# Nanobody design against a Bradyrhizobium MafI family immunity protein

Target, a MafI family immunity protein from Bradyrhizobium: MAIDRAVLWRQLKEGLTHLLDSMAPQLAAEDRKLVMEFIDNREFGLALEWLHSVIAEKNLRPSASEASEIQRLAALMHIELP

Starting nanobody, numbered sequentially along the chain: QVQLVESGGGLVQAGGSLRLSCAASGRTSSIVLTGWFRQAPGKEREFVAAIRSDGGITYYADSVKGRFTISRDNAKNTVYLQMNSLKPEDTAVYYCAAYTYYYSGGTRRLFSYWGQGTQVTVSS

Here is the predicted structure of the unmutated complex.
């Protein structure tokens, strides 16, 4: 069964938004806002890449479920996260 | 690969204006986003503004929205930050960053390149 682009984009938007909300207690307000703006502009790859860079730079501690979701979303988008 | 040189920093009175420049060289066609960050002594580096290369979509931190304007001159490979209505809390070293995509093995990776920083000091 083929997934059309609109369904994929909805899945990415929902996944990224849920991930961002889950991590919000660890994020500075401006970082959360910028990632959300990327999501709203359908820049889903950049949203994930930016979030990941903030996690690394600020030594944040995602939960196991958050870390798993990051890798799942990266795989869906064919993104390598260092 | 990408080199960035910031300029335009200096000392200015509160309420004044400055324009920062970020000149890019090297593999500039690979840049997808250019942004400004700032860091005051003893504080974490914070996002200020960014501009997309391909659509000119702009992003601003709430603390600068309405006062700062990011723009680009594609012919000069230069991104500008016009800073108006400056406040003492805007005092910081301002850094330019450029973000590029690298594609390999069917995946992509985001890289960042950073300038040296330019000091902005706003006196009251």
């Amino acid at each position: 069964m083929a997934i059309d682009r609109a369904v994929l984009w909805r899945q990415l938007k929902e996944g990224l938004t849920h991930l961002l909300d889950s991590m919000a207690p660890q994020l500075a307000a401006e970082d959360r806002k910028l990632v959300m703006e990327f999501i709203d502009n359908r820049e889903f790859g950049l949203a994930l890449e930016w979030l990941h860079s903030v996690i690394a730079e600020k030594n944040l501690r995602p939960s196991a479920s958050e870390a798993s979701e990051i890798q799942r979303l990266a795989a869906l988008m064919h993104i390598e996260l260092p | 690969q990408v080199q960035l040189v910031e300029s335009g920093g200096g000392l200015v009175q509160a309420g004044g204006s400055l324009r920062l420049s970020c000149a890019a060289s090297g593999r500039t066609s690979s840049i997808v986003l250019t942004g400004w960050f700032r860091q005051a002594p003893g504080k974490e580096r914070e996002f200020v503004a960014a501009i997309r290369s391909d659509g000119g979509i702009t992003y601003y931190a709430d603390s600068v929205k309405g006062r700062f304007t990011i723009s680009r001159d594609n012919a000069k490979n230069t991104v500008y930050l016009q800073m108006n209505s400056l406040k003492p809390e805007d005092t910081a070293v301002y850094y330019c960053a450029a973000y590029t995509y690298y594609y390999s093995g069917g995946t992509r990776r985001l890289f960042s390149y950073w300038g040296q920083g330019t000091q902005v000091t706003v006196s009251s």

Every structure described here, and every gain, loss or tie in binding, is a computational estimate rather than a measurement.

## CDR3, Trp50 and the target's C-terminal loop

The first mutant carries p.Tyr99Arg in the binder's CDR3, where the tyrosine packs against Trp50 on a target helix. Predicted recognition of the target is much poorer than with the starting design, which remains the baseline. The mutant has no reliable modelled pose, but a flexible, charged side chain is probably a poor substitute for a ring against tryptophan.

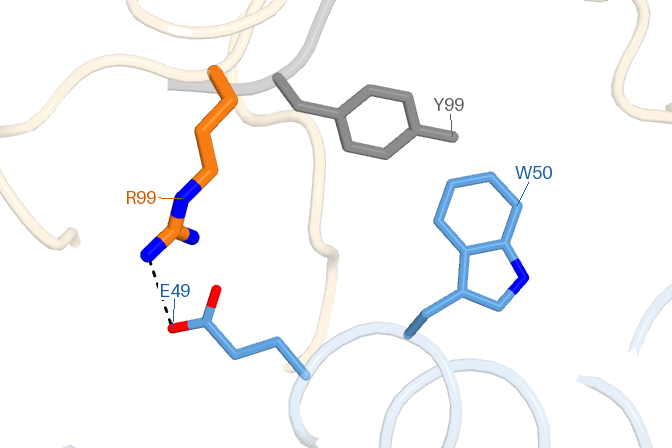
Binder mutation p.Tyr99Arg near target Glu49 and Trp50, with the old side chain gray, the new one orange and target residues blue. Throughout, dashed lines are the polar contacts of just the one model drawn; the text follows the consensus of the predictions, so the two can differ.

The next mutant combines p.Gly55Ser in CDR2 with p.Gly106Arg in CDR3. Gly55 has no steady target contact, and Gly106 only grazes the target's His78. Judged against the baseline, the predicted hold is firmer, and both mutations are carried forward. Ser55 still makes no lasting contact and Arg106 only brushes His78, so the contacts do not explain the gain. Replacing glycines may stiffen the loops, but neither mutation can be credited alone.

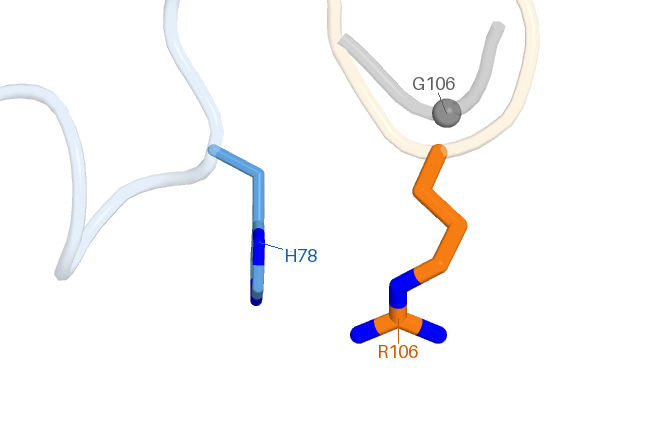
Binder mutation p.Gly106Arg beside target His78.

In CDR3, p.Tyr102Glu replaces a tyrosine with no steady target contact, while p.Arg106Gly removes the arginine that brushes the target's His78. The pair is predicted to be strongly affinity-lowering and is dropped. No dependable pose emerges. Making the loop more negative may be unfavorable near the target's glutamates, and glycine may also loosen it.

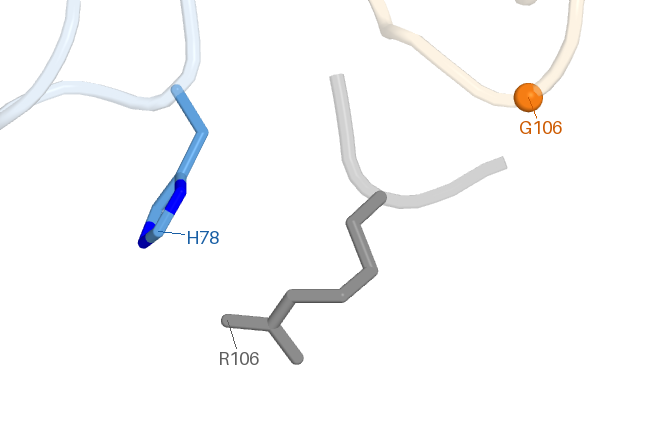
Binder mutation p.Arg106Gly near target His78, with the mutant overlaid on the earlier design's pose.

The p.Arg108Ile mutation alters a CDR3 residue that forms a salt bridge with the target's Glu49, packs against Ile79 and makes backbone-to-backbone hydrogen bonds with His78 and Glu80. Modelled recognition is far poorer, and Arg108 stays. The complex cannot be placed with confidence. Isoleucine lacks arginine's reach and charge, so it probably cannot tie the target's helix and C-terminal loop together in the same way.

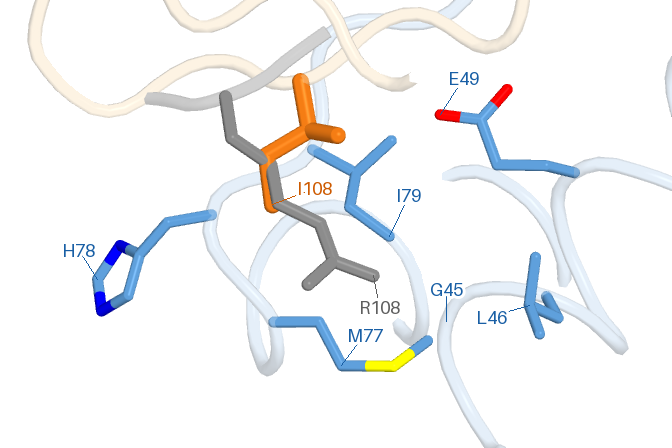
Binder mutation p.Arg108Ile among target Gly45, Leu46, Glu49, Met77, His78 and Ile79.

Two CDR3 mutations follow together: p.Tyr99Phe, at the ring lying against the target's Trp50, and p.Ser112Asp, at a residue without steady target contact. The computed hold is firmer than the baseline's, and both are kept. Phe99 still packs against Trp50 and Asp112 stays off the target, while binder Leu33 and Ala61 lose their packing with target Trp50 and Glu30, respectively. The tyrosine hydroxyl appears dispensable, but the contacts reveal neither why the pair helps nor which member is responsible.

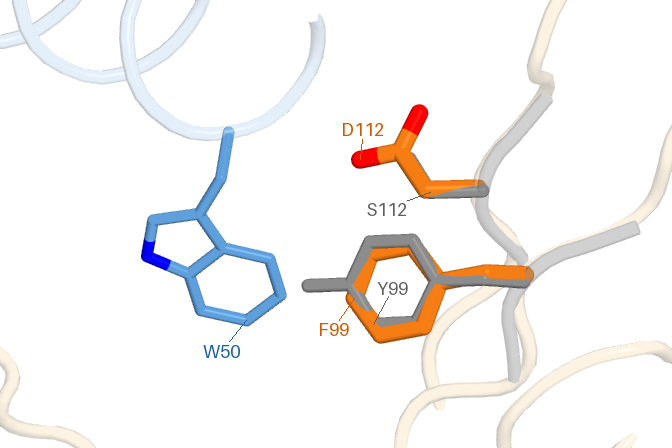
Binder mutations p.Tyr99Phe and p.Ser112Asp, shown with target Trp50.

## Tyr59 and the CDR3 stretch around Tyr101

The p.Tyr59Phe and p.Tyr101Phe mutations each remove a hydroxyl. Tyr59 in CDR2 packs against the target's Leu34, Glu37 and Phe38, and Tyr101 in CDR3 hydrogen-bonds to Glu49. This mutant is predicted to be strongly affinity-lowering, so both tyrosines stay. Phe59 keeps the same packing partners, whereas Phe101 trades the hydrogen bond for packing against target Leu46. Binder Glu44 gains packing with target Lys58, and binder Arg109 loses it with Pro82. The missing hydrogen bond is a plausible cause, though a cost at position 59 cannot be excluded.

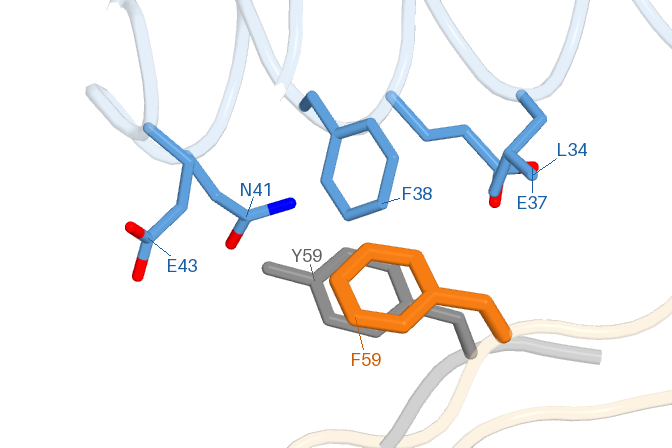
Binder mutation p.Tyr59Phe with target Leu34, Glu37, Phe38, Asn41 and Glu43.

Another mutant pairs p.Tyr101Leu, at the hydrogen-bond partner of target Glu49, with p.Arg106Lys, at the edge of target His78. Predicted recognition is poorer, and the baseline stands. Leu101 has no steady contact, and Lys106 packs against His78 while neighboring Thr107 stops doing so. Binder Leu33 gains packing with target Phe38 and Trp50, as does binder Glu44 with Lys58. These additions may fail to offset the lost bond to Glu49, although the two mutations are not separated.

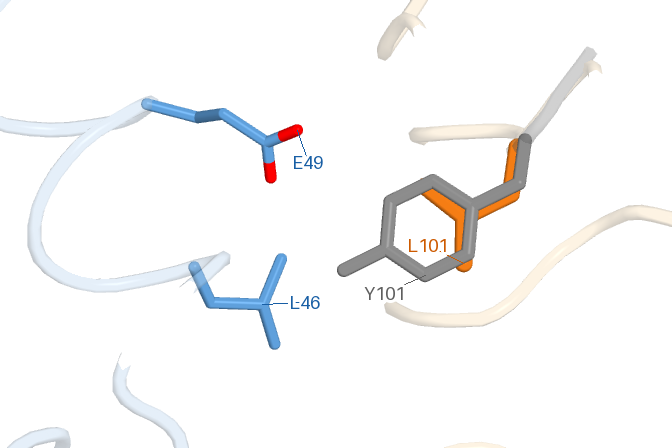
Binder mutation p.Tyr101Leu near target Leu46 and Glu49.

The p.Thr100Ser mutation trims a methyl group from a CDR3 residue that makes no lasting target contact. The predicted hold is neither appreciably firmer nor looser, and Thr100 is retained. Serine also stays clear of the target, consistent with a methyl group that contributes little to the interface.

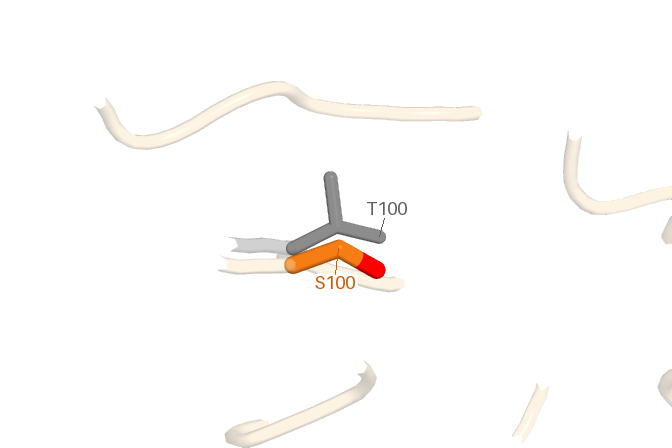
Binder mutation p.Thr100Ser, with no target residue near enough to draw.

## The target's Glu43 and Glu49

In CDR2, p.Arg52Leu replaces an arginine that both packs against Glu43, in a target loop, and forms a salt bridge with it. The mutation is predicted to be affinity-enhancing and joins the baseline. Leu52 keeps the packing without the charge pair. Binder Leu33 regains target Trp50, binder Tyr59 hydrogen-bonds to target Asn41, and binder Tyr60 makes a backbone hydrogen bond to target Lys33. A salt bridge between binder Lys65 and target Glu37 is lost. Exposed salt bridges often yield little because water competes for both charges, and the shorter leucine may let the surrounding surface settle more closely.

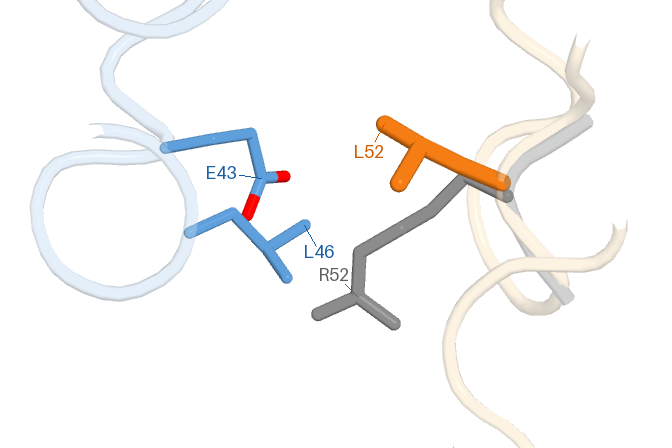
Binder mutation p.Arg52Leu beside target Glu43 and Leu46.

The p.Arg108Thr mutation puts a short polar residue in place of the arginine that engages target Glu49, Ile79 and the backbone of His78 and Glu80. Recognition is predicted to be much poorer, and the mutation is discarded. Thr108 preserves the backbone hydrogen bonds but loses the salt bridge and the Ile79 packing, while binder Leu33 picks up target Phe38. Backbone pairing alone therefore seems insufficient, which points to the arginine side chain itself.

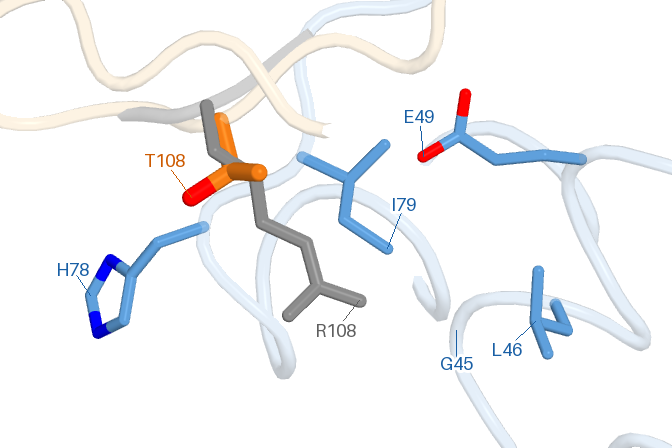
Binder mutation p.Arg108Thr among target Gly45, Leu46, Glu49, His78 and Ile79.

Next, p.Arg106Asn and p.Arg108Phe remove two CDR3 charges, one barely in reach of target His78 and the other paired with Glu49. The modelled hold is far looser than the baseline's, and neither is adopted. No trustworthy pose is found. Given the single mutants at position 108, losing that arginine could suffice, since phenylalanine offers bulk but no charge. The effect of Asn106 remains unknown.

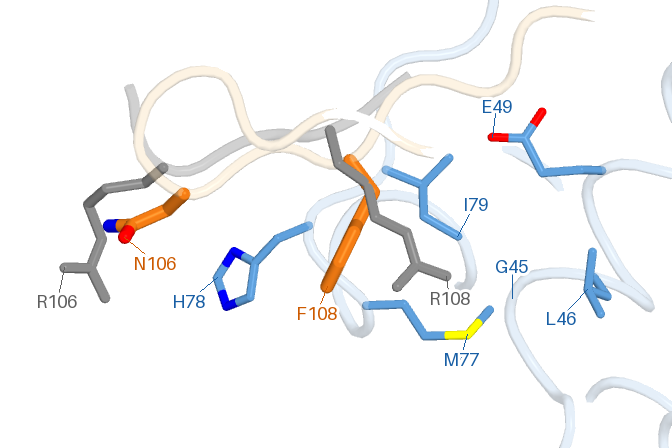
Binder mutations p.Arg108Phe and p.Arg106Asn, shown with target Gly45, Leu46, Glu49, Met77, His78 and Ile79.

The p.Asp54Gly mutation removes a CDR2 carboxylate lying close to the like-charged Glu43 of the target. It is predicted to be roughly affinity-preserving, and the baseline keeps Asp54. Glycine makes no steady target contact. The repulsion may be weak to begin with, or its relief may be offset by extra loop flexibility.

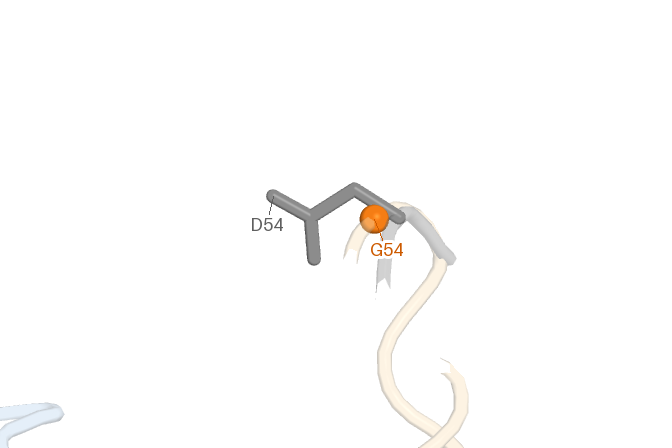
Binder mutation p.Asp54Gly, with no target residue within drawing range.

## CDR3 and CDR2 around Leu46 and Trp50

With p.Phe99Asn, a small amide replaces the CDR3 ring that packs against target Trp50. Computed recognition is far poorer, so Phe99 stays. The pose shifts, and Asn99 only skims target Leu46 and Glu49. Binder Leu33 and Phe37 lose Trp50, which meets binder Phe47 instead, and the hydrogen bond from binder Tyr59 to Asn41 disappears. New contacts from binder Lys65 to Glu37 and binder Arg108 to Ala56 do not compensate. The ring at 99 probably holds together a hydrophobic cluster that positions the whole nanobody.

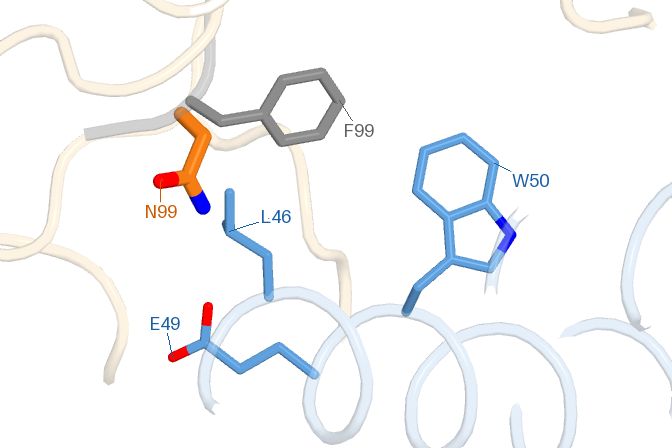
Binder mutation p.Phe99Asn with target Leu46, Glu49 and Trp50.

The p.Tyr101Asp and p.Arg108Ile mutations come together in CDR3. In this baseline Tyr101 only grazes target Leu46 and Glu49, while Arg108 retains its bridge to Glu49 and its contacts with the C-terminal loop. The predicted hold is far looser, and the pair is rejected. There is no credible pose to inspect. Aspartate might repel Glu49, but p.Arg108Ile was already very damaging alone in an earlier baseline, so little can be assigned to Asp101.

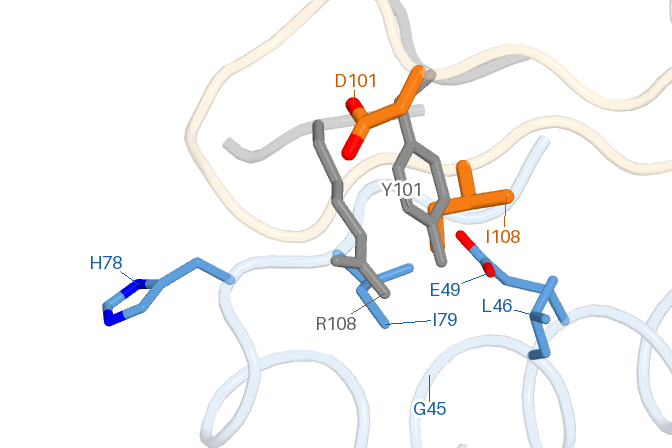
Binder mutations p.Arg108Ile and p.Tyr101Asp overlaid on the earlier design's pose, with target Gly45, Leu46, Glu49, His78 and Ile79.

Two histidines enter CDR3 through p.Phe99His and p.Arg109His. Phe99 rests against target Trp50, and Arg109 packs against Glu80 and Pro82 while forming a salt bridge with Glu80. The mutant is predicted to be strongly affinity-lowering and is not kept. In a shifted pose, His99 packs against target Leu46 and hydrogen-bonds to Glu49, and His109 barely reaches Ser53 and Glu57. Trp50 exchanges binder Leu33 and Phe37 for Phe47 and Leu110, binder Tyr103 meets Glu49, and binder Thr107 leaves His78. The rearrangement resembles that with Asn99, suggesting that a polar ring also suits Trp50 poorly, though the lost Glu80 bridge may contribute.

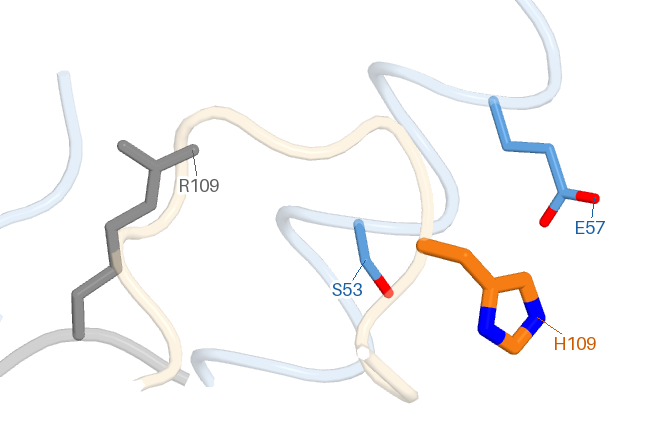
Binder mutation p.Arg109His near target Ser53 and Glu57, with the old binder overlaid on the new pose.

In CDR2, p.Leu52Asp changes the leucine that packs against target Glu43. Predicted recognition is much poorer, and leucine is retained. Asp52 sets a negative charge close to Glu43, and binder Leu33 gains packing with target Phe38. Repulsion is the likely cost, perhaps compounded by the binder's nearby Asp54. Arginine and leucine both offer packing here without that conflict.

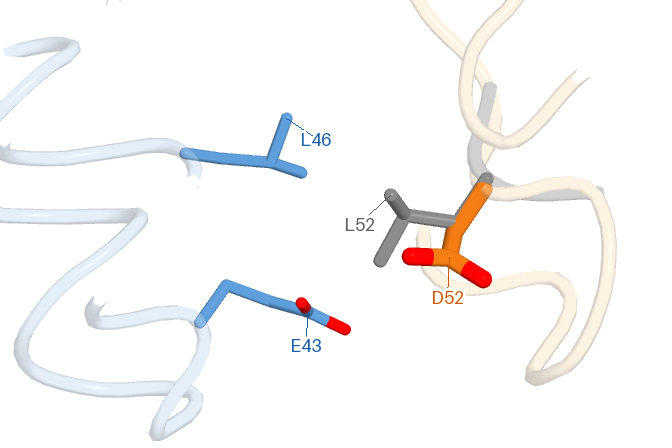
Binder mutation p.Leu52Asp beside target Glu43 and Leu46.

The p.Tyr102Asp and p.Arg106Gly mutations alter one CDR3 residue with no steady target contact and another that lightly touches target His78. The computed hold is looser, and the baseline is unchanged. Asp102 stays off the target and Gly106 still grazes His78, so direct contacts do not explain the loss. As in the earlier pairing with Glu102, a more negative or more flexible loop could be responsible.

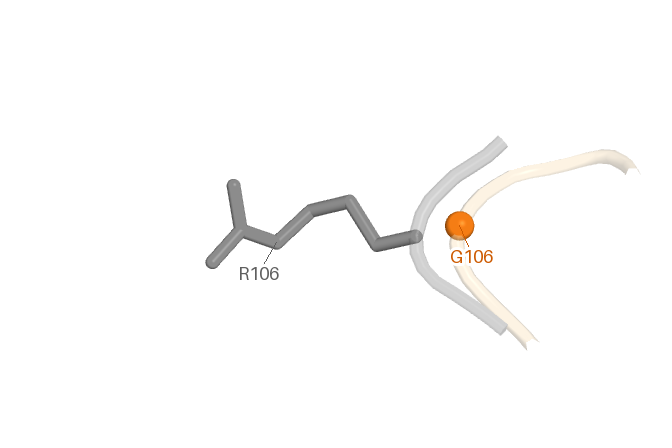
Binder mutation p.Arg106Gly, with no target residue close enough to show.

## What the target wants from a binder

The best design carries p.Arg52Leu, p.Gly55Ser, p.Tyr99Phe, p.Gly106Arg and p.Ser112Asp. It is predicted to bind far better than the starting nanobody, with a confidently modelled interface.

Final sequence: QVQLVESGGGLVQAGGSLRLSCAASGRTSSIVLTGWFRQAPGKEREFVAAILSDSGITYYADSVKGRFTISRDNAKNTVYLQMNSLKPEDTAVYYCAAFTYYYSGRTRRLFDYWGQGTQVTVSS

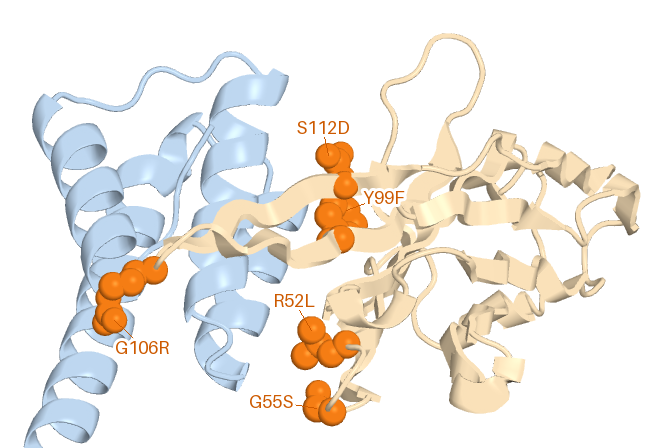
The whole final complex, with the target pale blue, the binder pale orange and side chains that differ from the start as orange spheres.

The predictions favor a hydrophobic cluster around target Trp50, built from binder Leu33, Phe37 and a phenylalanine or tyrosine at 99. They also favor arginine at binder position 108, which bridges to target Glu49 and packs against Ile79 while its backbone pairs with His78 and Glu80. Binder Thr107, Arg109 and Leu110 extend this contact across His78, Glu80, Pro82 and Leu46, although none is tested alone.

Opposite target Glu43, the predictions prefer leucine at binder position 52 even to a salt-bridging arginine. Binder Tyr59 covers target Leu34, Glu37 and Phe38 and hydrogen-bonds to Asn41, supported by framework Phe47 on Leu34 and by Tyr60 and Asp62 at Lys33. Keeping binder Tyr59, Tyr101 and Arg106 is prudent, though the evidence comes only from paired mutations. Binder positions 54 and 100 tolerate the smaller residues tried.

The predictions argue against charged or small polar residues at binder position 99, any loss of Arg108, aspartate at 52, and an acid at 102 combined with glycine at 106.